Mutating an antibody Fv against an HPr family phosphocarrier protein

The starting design was an antibody Fv modelled against an HPr family phosphocarrier protein from Pseudodesulfovibrio sp. All structures and binding effects described here were computed, not measured.

Target: MTENTQTTDSEQDFSSVRIIIRGEHGLHARPAGKLAQKAQSFSSDIYLLAGENRADAKSILDVLTLAAGPGEIVEIQAKGDDADQALDALKRLFESNLEE

Starting design: VH: QVQLVQSGAEVKKPGASVKVSCKASGYTFTDHYLHWVRQAPGQGLEWMGTINSYTGKTNYAQKFQGRVSMTRDTSTSTVYMELSSLRYEDTAVYYCARLKGQETPGFTIIPHPAFLYWGQGTLVTVSS VL: QSVLTQPASVSGSPGQSITISCTGTSSEVGRKKYVSWYQQHPGKAPKLMIYEDSKRPSGVSSRFSGSKSGNTASLTISGLQAEDEADYYCFSDANRFTLVFGGGTKLTVL

Here is the predicted structure of the unmutated complex.
Amino acid sequence: MTENTQTTDSEQDFSSVRIIIRGEHGLHARPAGKLAQKAQSFSSDIYLLAGENRADAKSILDVLTLAAGPGEIVEIQAKGDDADQALDALKRLFESNLEE
Amino acid sequence: QVQLVQSGAEVKKPGASVKVSCKASGYTFTDHYLHWVRQAPGQGLEWMGTINSYTGKTNYAQKFQGRVSMTRDTSTSTVYMELSSLRYEDTAVYYCARLKGQETPGFTIIPHPAFLYWGQGTLVTVSS
Amino acid sequence: QSVLTQPASVSGSPGQSITISCTGTSSEVGRKKYVSWYQQHPGKAPKLMIYEDSKRPSGVSSRFSGSKSGNTASLTISGLQAEDEADYYCFSDANRFTLVFGGGTKLTVL
Repeated sequence: MTENTQTTDSEQDFSSVRIIIRGEHGLHARPAGKLAQKAQSFSSDIYLLAGENRADAKSILDVLTLAAGPGEIVEIQAKGDDADQALDALKRLFESNLEE
Repeated sequence: QVQLVQSGAEVKKPGASVKVSCKASGYTFTDHYLHWVRQAPGQGLEWMGTINSYTGKTNYAQKFQGRVSMTRDTSTSTVYMELSSLRYEDTAVYYCARLKGQETPGFTIIPHPAFLYWGQGTLVTVSS
Repeated sequence: QSVLTQPASVSGSPGQSITISCTGTSSEVGRKKYVSWYQQHPGKAPKLMIYEDSKRPSGVSSRFSGSKSGNTASLTISGLQAEDEADYYCFSDANRFTLVFGGGTKLTVL
């Protein structure tokens, strides 16, 4: 097939932001809870991706199971009517070190 | 004052390998990826791949898969790019580069990739 | 590996405004993707001029501006000066595993 010569529209539907986990920090219970709570306030589908693993950002359990460790890159993706607003809010949450 | 300082020019024969170094300073080395971009004479910029300085994990452009190897030494804050089975068309200036990023105690935020910091470049010439 | 489309060359006179285009697919340049622009003088490393379609890093003149419409990003240089003569490249994160530059545009100041 010729799939490797075409970019599919499904990849175009996601807005994205990248985060690198620094040092000994990670998405443990309290940060995961804050992230999921903020993500739940938006109607868009929101995902966290780390390597081959994917988590529903609105699910605390999924976020914890992602197990993104030090140095790993996590991509936040959003699709939906409020996706740009969702990504901006989540970006600000990470900029506050998940403390707002 | 982020600085990326690369090793000097190299002349190699076809079939040989070359290893270019990039020493980083002015930031926490393990908090960022380093990227390699090359430019053949009179040609444009071509992304080759990246290495995570913390984990050592790499991601290479498909064109270079199997011929490129990127490594790092955290004790010297240095990344290496090795290109094997050199061909005449591998003659180029090789740059290391780092993305713009915002740092917090727990995270480096890179909303969208943009190369803010560049090494001075290393000319690799492949000739008989 | 794809290459974003730029004109091979553009020219302008001192004081004029010029625009360099960068066109790709919607997955490369579309509404959900962000473009950055680089200036490169001969023998020098590229310098970031515009990021996230339209933002300037510290130290870059306000004569440089970026915009995007549809699948085309644009770099505009107003008040053209001799030192603006250089090669210009656009750049995009086309997908998670593909980073792509434009073919480059030589700007001549006449």

Numbering is sequential along each chain. Binder residues carry the label VH or VL, and unlabelled residues belong to the target.

The long CDR-H3 loop lay along a target strand, with VH Gly106, VH Thr108 and VH Ile110 making backbone-to-backbone hydrogen bonds to Arg22, Ile20 and Arg18, respectively. Between them, VH Phe107 and VH Ile109 faced a hydrophobic patch around Ile19 and Phe94. VH Tyr33 rested against Ile20 and Ile73, and CDR-H2 covered Pro70 and Gly71. Salt bridges joined VH Asp31 to Arg22, VL Arg31 to Asp84, VL Asp93 to Arg18 and VL Arg96 to Glu75. This design was the first reference, meaning the best design so far, from which each mutant was made and against which it was judged.

1. VH Y33H + VH P111N + VL R31Y left predicted binding about the same. VH His33 kept the contact with Ile73 but traded Ile20 for a hydrogen bond to the Gly71 backbone. VH Asn111 left Lys91 and paired its backbone with that of Arg18, while VL Tyr31 gave up the Asp84 salt bridge. Gains and losses may have cancelled, and the mutations were not kept.

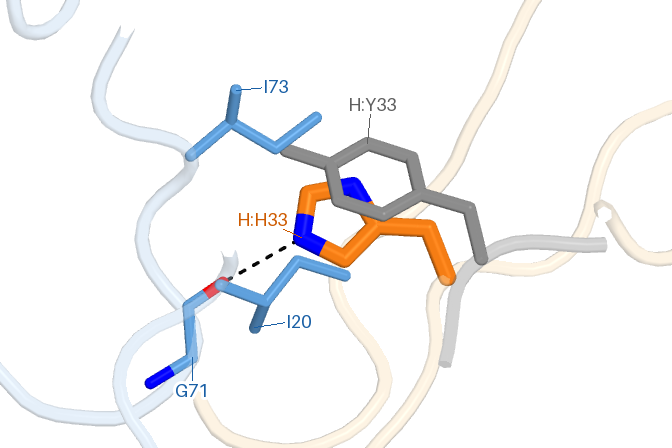
VH Y33H beside Ile20, Gly71 and Ile73, with the old side chain gray, the new one orange and target residues blue. These views use one predicted model apiece and draw its polar contacts as dashes; a bond that most other predictions lack is treated as absent in the text.

2. With VH Y54F + VH P111L + VL N95A, recognition of the target was expected to deteriorate sharply. VH Tyr54 had lain against Pro70 and Gly71, and VH Pro111 against Lys91, while VL Asn95 had only grazed the target. The mutant could not be placed reliably, so its contacts offered no explanation.

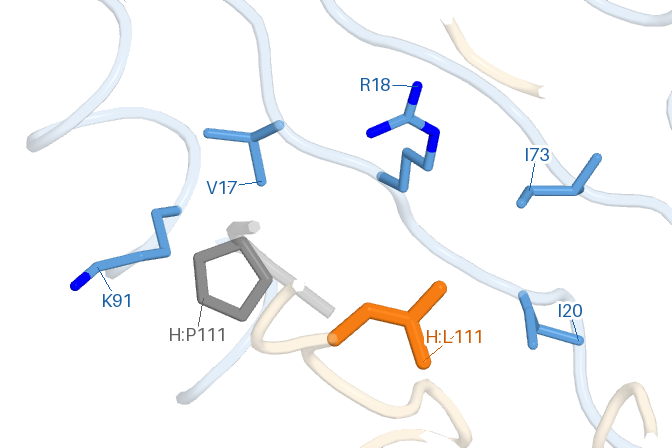
VH P111L laid onto the reference pose, near Val17, Arg18 and Lys91.

3. For VH T28N + VH K57P + VH G106Y, predicted affinity went far down. Of the original residues, only VH Gly106 had made substantial contacts, through backbone hydrogen bonds to Arg22 and Asn97. Adding proline or removing glycine can alter loop shape, but without a dependable pose this remained conjecture.

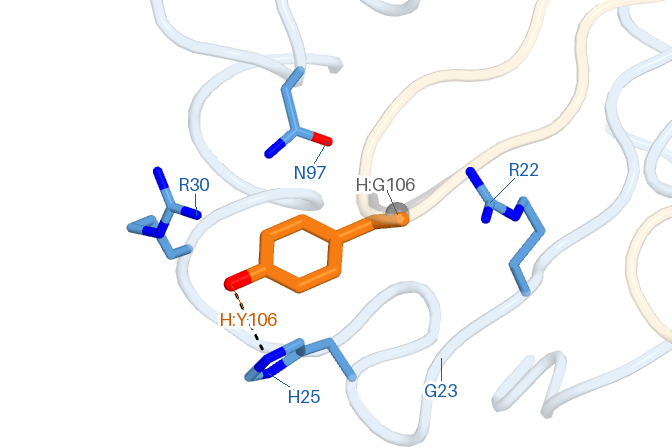
VH G106Y with Arg22, His25 and Asn97.

4. VH N52L + VH I110L + VL S27D was predicted to make binding much weaker. A leucine side chain could not reproduce the hydrogen bond from VH Asn52 to Gly71. The other mutations altered residues that had touched Ile20 and Gln12. No trustworthy arrangement emerged to show which change mattered.

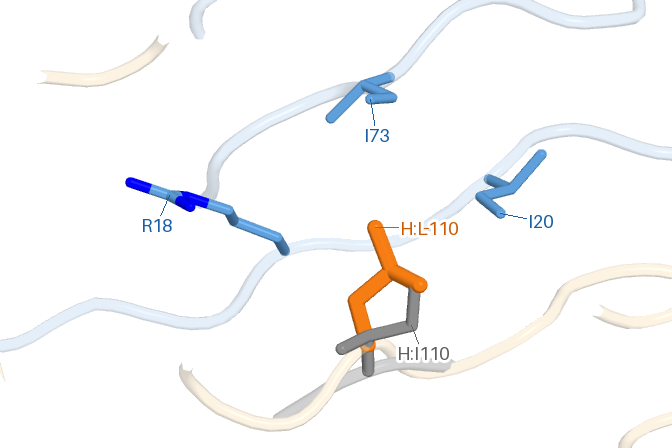
VH I110L with Arg18, Ile20 and Ile73.

5. Once VH H32M + VL K32R + VL D93W was introduced, modelled recognition deteriorated greatly. VL Arg32 kept the hydrogen bond to Ser15 and gained a salt bridge to Asp84, but left Asp13 and Phe14. VL Trp93 merely leaned on Arg18 where aspartate had paired with its charge, a plausible cost. VH Met32 made no lasting contact.

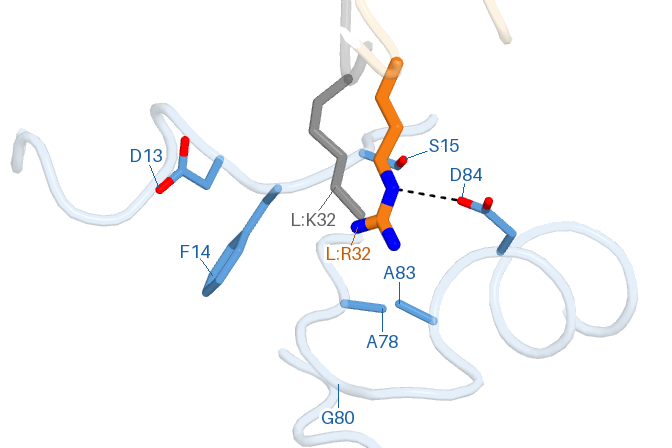
VL K32R among Asp13, Phe14, Ser15 and Asp84.

6. Mutant VH P111W + VH P113I + VL S27Y registered a steep drop in computed affinity. VH Trp111 reached Val17 and Leu87 as well as Lys91, VH Ile113 stayed against Arg18, and VL Tyr27 lost Gln12. The extra hydrophobic contact therefore did not ensure a better design, and the contacts alone did not account for so large a drop.

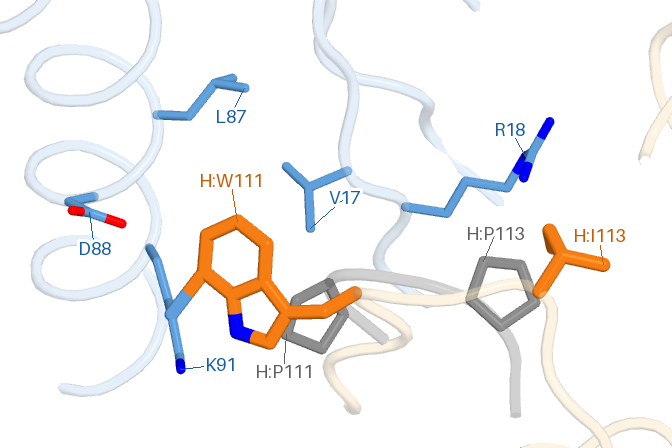
VH P111W + VH P113I with Val17, Arg18, Leu87 and Lys91.

7. VH Y33S + VH N52F + VH E103D made predicted binding far weaker, and the complex had no reliable geometry. Serine was probably too small to cover Ile20 and Ile73 as VH Tyr33 had, and phenylalanine lacked the amide with which VH Asn52 had bonded to Gly71. VH Glu103 had only brushed Arg22.

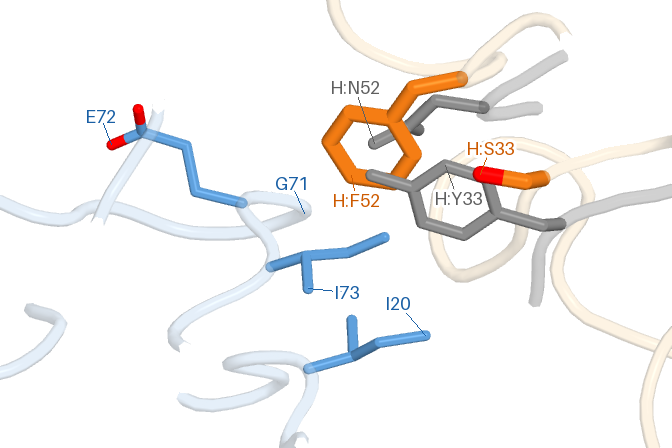
VH Y33S + VH N52F with Ile20, Gly71, Glu72 and Ile73.

8. With VH G106F + VH I110E + VL N95D, recognition was predicted to deteriorate severely. VH Phe106 kept both backbone hydrogen bonds and added packing against His25 and Asn97, while VL Asp95 gained a backbone bond to Arg18. VH Glu110 preserved the strand pairing but set a charge against hydrophobic Ile20. That mismatch may have been costly, although it was not tested alone.

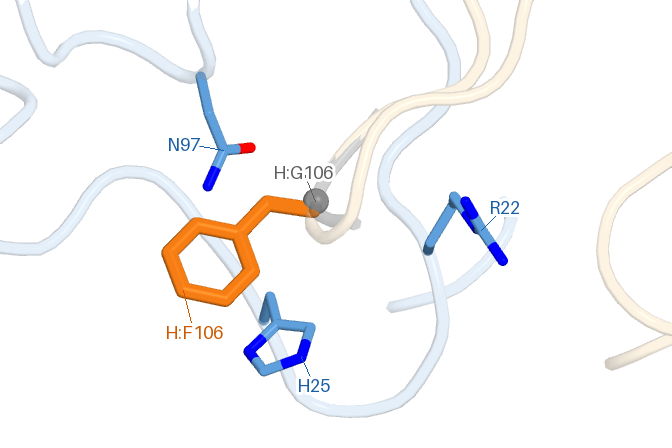
VH G106F beside Arg22, His25 and Asn97.

9. For VH T28E + VH T104Y + VH I110Q, the affinity prediction was sharply down. VH Tyr104 hydrogen-bonded to Glu95 but lost threonine's contacts with Asn97. VH Gln110 lay against Arg18 instead of Ile20, and VH Glu28 had no stable partner. Poorer nonpolar cover of Ile20 was again a possible contributor.

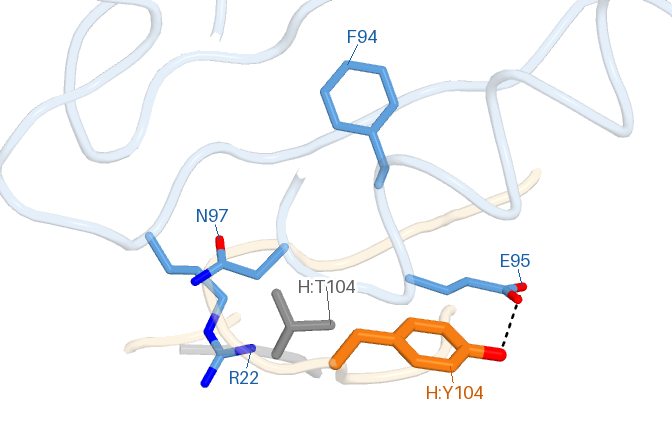
VH T104Y with Arg22, Phe94, Glu95 and Asn97.

10. VH Y54W + VH P113L + VL R96A was computed to weaken binding greatly, leaving the pose uncertain. VL Arg96 had touched Leu49, hydrogen-bonded to the Gly51 backbone and paired with Glu75, a reach and charge that alanine could not supply. The VH mutations, near Pro70 and Arg18, may also have contributed.

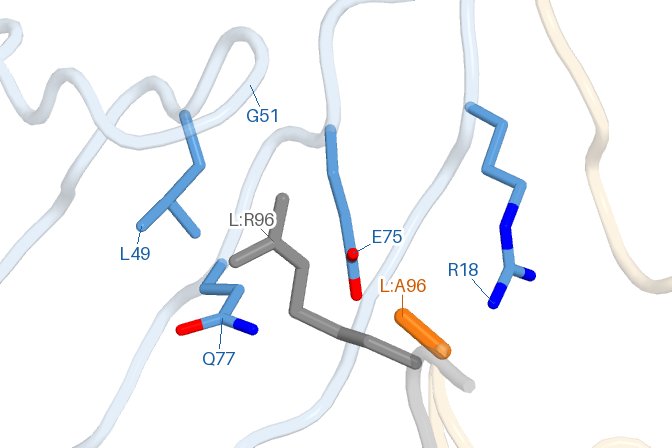
VL R96A laid onto the reference pose, near Leu49, Gly51 and Glu75.

11. After VH Y33M + VH F107L + VH T108F, predicted recognition was far poorer. The pose shifted, and the loop appeared to slip by one residue. VH Phe108 took over the hydrophobic patch formerly held by VH Phe107, VH Leu107 paired with Arg22 and Gly23, and VH Ile109 paired with Ile20. VH Met33 retained only Ile73. The slip suggested that the patch preferred an aromatic ring, even at the expense of the loop's alignment.

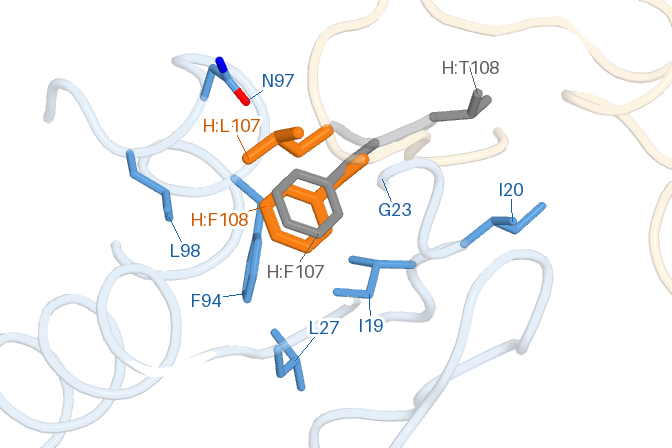
VH F107L + VH T108F with the old binder laid onto the new pose, near Ile19, Ile20, Leu27 and Phe94.

12. For VH Y33H + VH T108I + VL R31Y, predicted affinity went up, and this mutant became the reference. VH Ile108 kept the backbone bond and packing at Ile20 and also reached Arg22, whose long aliphatic stem can suit a nonpolar neighbour. VH His33 again bonded to Gly71, and VL Tyr31 again lacked the salt bridge. Comparison with mutant 1 pointed toward VH T108I, but did not isolate it, because the two also differed at VH position 111.

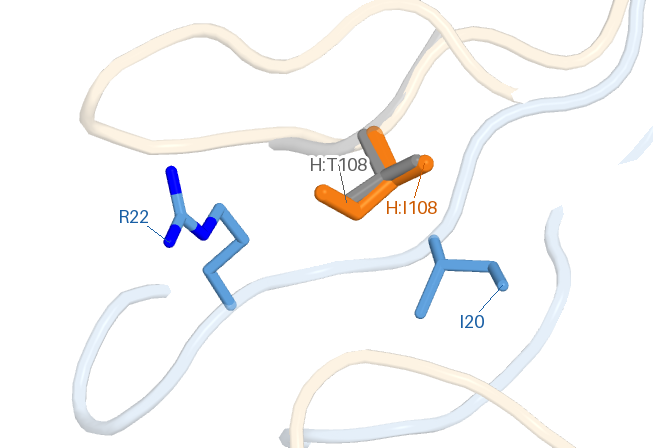
VH T108I with Ile20 and Arg22.

13. VH Y54I + VH T104N + VH P111V was predicted to make binding weaker than in the new reference. VH Ile54 still touched Gly23 and Pro70, and VH Asn104 still engaged Arg22 and Glu95. VH Val111 stayed with Val17 and Arg18 but lost Lys91. With new hydrogen bonds appearing elsewhere, the contacts did not clearly explain the decline.

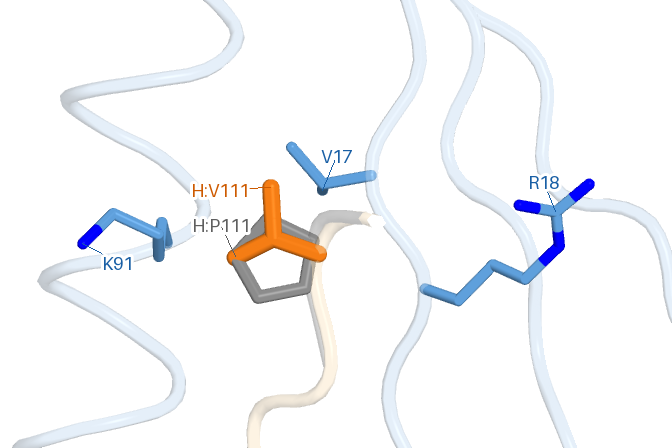
VH P111V beside Val17, Arg18 and Lys91.

14. With VH P105G + VH G106F + VH P111N, recognition was expected to improve greatly, and all three mutations joined the reference. VH Gly105 made a backbone hydrogen bond to Asn97, which proline had only skimmed. VH Phe106 kept the Arg22 pairing and settled against Pro31, Asn97 and Leu98, taking the latter two from VH Phe107. VH Asn111 exchanged packing on Val17 and Lys91 for a hydrogen bond to Lys91, and paired its backbone with Arg18. Both VH G106F and VH P111N had appeared earlier in mutants that brought no gain, so context probably mattered. Perhaps the flexible glycine helped the neighbouring ring to seat.

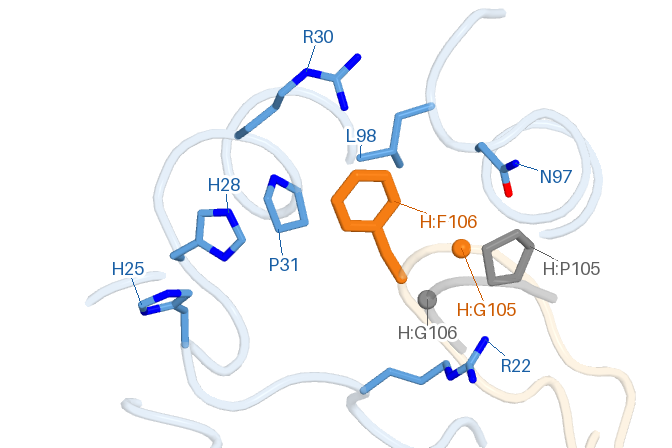
VH P105G + VH G106F with Arg22, Pro31, Asn97 and Leu98.

15. Mutant VH H33K + VH F106Q + VH N111Q showed a large fall in modelled affinity. VH Gln106 held the Arg22 pairing but lost Pro31 and Leu98. VH Lys33 exchanged the Gly71 bond for a salt bridge to Glu72, and VH Gln111 kept both of asparagine's hydrogen bonds. The new polar contacts may have been poor compensation for the lost aromatic packing.

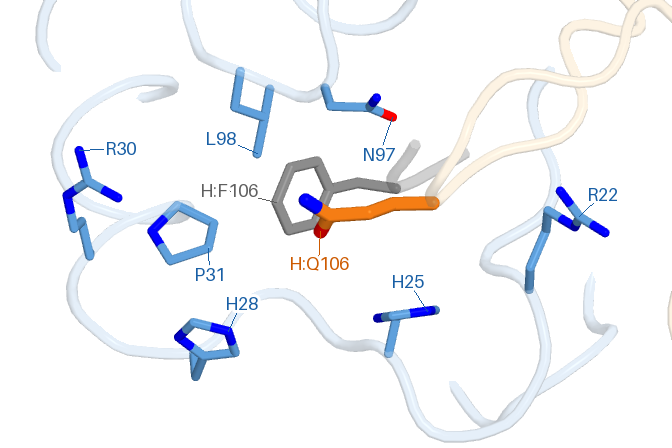
VH F106Q with Arg22, His25, Pro31, Asn97 and Leu98.

16. VH H33F + VH I108V + VL F97Y made computed binding much weaker. VH Phe33 regained Ile20 but could not hydrogen-bond to Gly71. The shorter VH Val108 kept its backbone bond to Ile20 while losing the packing against it, and VL Tyr97 remained without a steady contact. Either VH change, or both, could have been responsible.

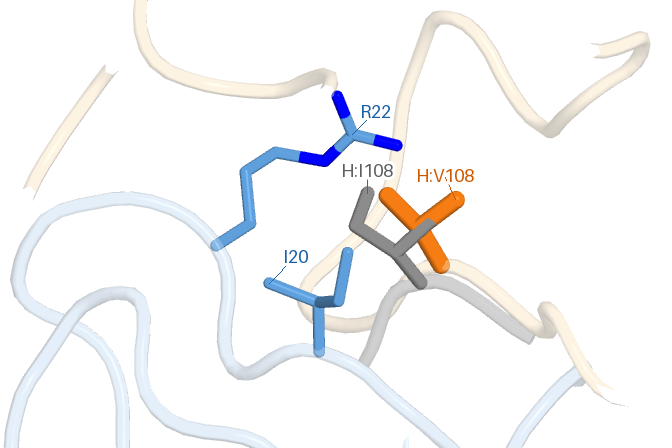
VH I108V beside Ile20 and Arg22.

The best design overall was mutant 14, predicted to bind far better than the start. It carried VH Y33H + VH P105G + VH G106F + VH T108I + VH P111N + VL R31Y.

Final design: VH: QVQLVQSGAEVKKPGASVKVSCKASGYTFTDHHLHWVRQAPGQGLEWMGTINSYTGKTNYAQKFQGRVSMTRDTSTSTVYMELSSLRYEDTAVYYCARLKGQETGFFIIINHPAFLYWGQGTLVTVSS VL: QSVLTQPASVSGSPGQSITISCTGTSSEVGYKKYVSWYQQHPGKAPKLMIYEDSKRPSGVSSRFSGSKSGNTASLTISGLQAEDEADYYCFSDANRFTLVFGGGTKLTVL

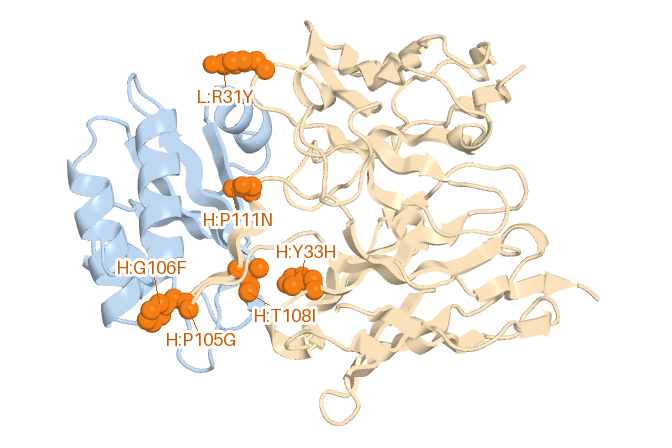
The whole final complex, with the target pale blue, the binder pale orange and side chains that differ from the start as orange spheres.

The predictions favored a CDR-H3 that paired its backbone with the target from Arg18 to Arg22 and covered the adjoining nonpolar surface. That meant aromatic rings at VH Phe106, against Pro31 and Leu98, and at VH Phe107, among Ile19, Ile21, Leu27 and Phe94. It also meant branched hydrophobic side chains, with VH Ile108 and VH Ile110 over Ile20 and VH Ile109 against Phe94. Flexible VH Gly105 and polar VH Asn111 accompanied this core. Around it, the favored design had hydrogen-bond donors for Gly71 in VH His33 and VH Asn52, and complementary charges in VH Asp31, VL Lys32 and VL Arg96, facing Arg22, Asp84 and Glu75.

Because mutations always came in groups, these preferences remained inferences. The predictions disfavored mutants that replaced VH Ile110 or VH Asn52, removed the charge of VL Asp93 or VL Arg96, shortened VH Ile108, made VH Phe106 polar, or moved the ring of VH Phe107 one position along. They favored added hydrophobic packing in a loop that kept its backbone alignment and its cover of Ile20.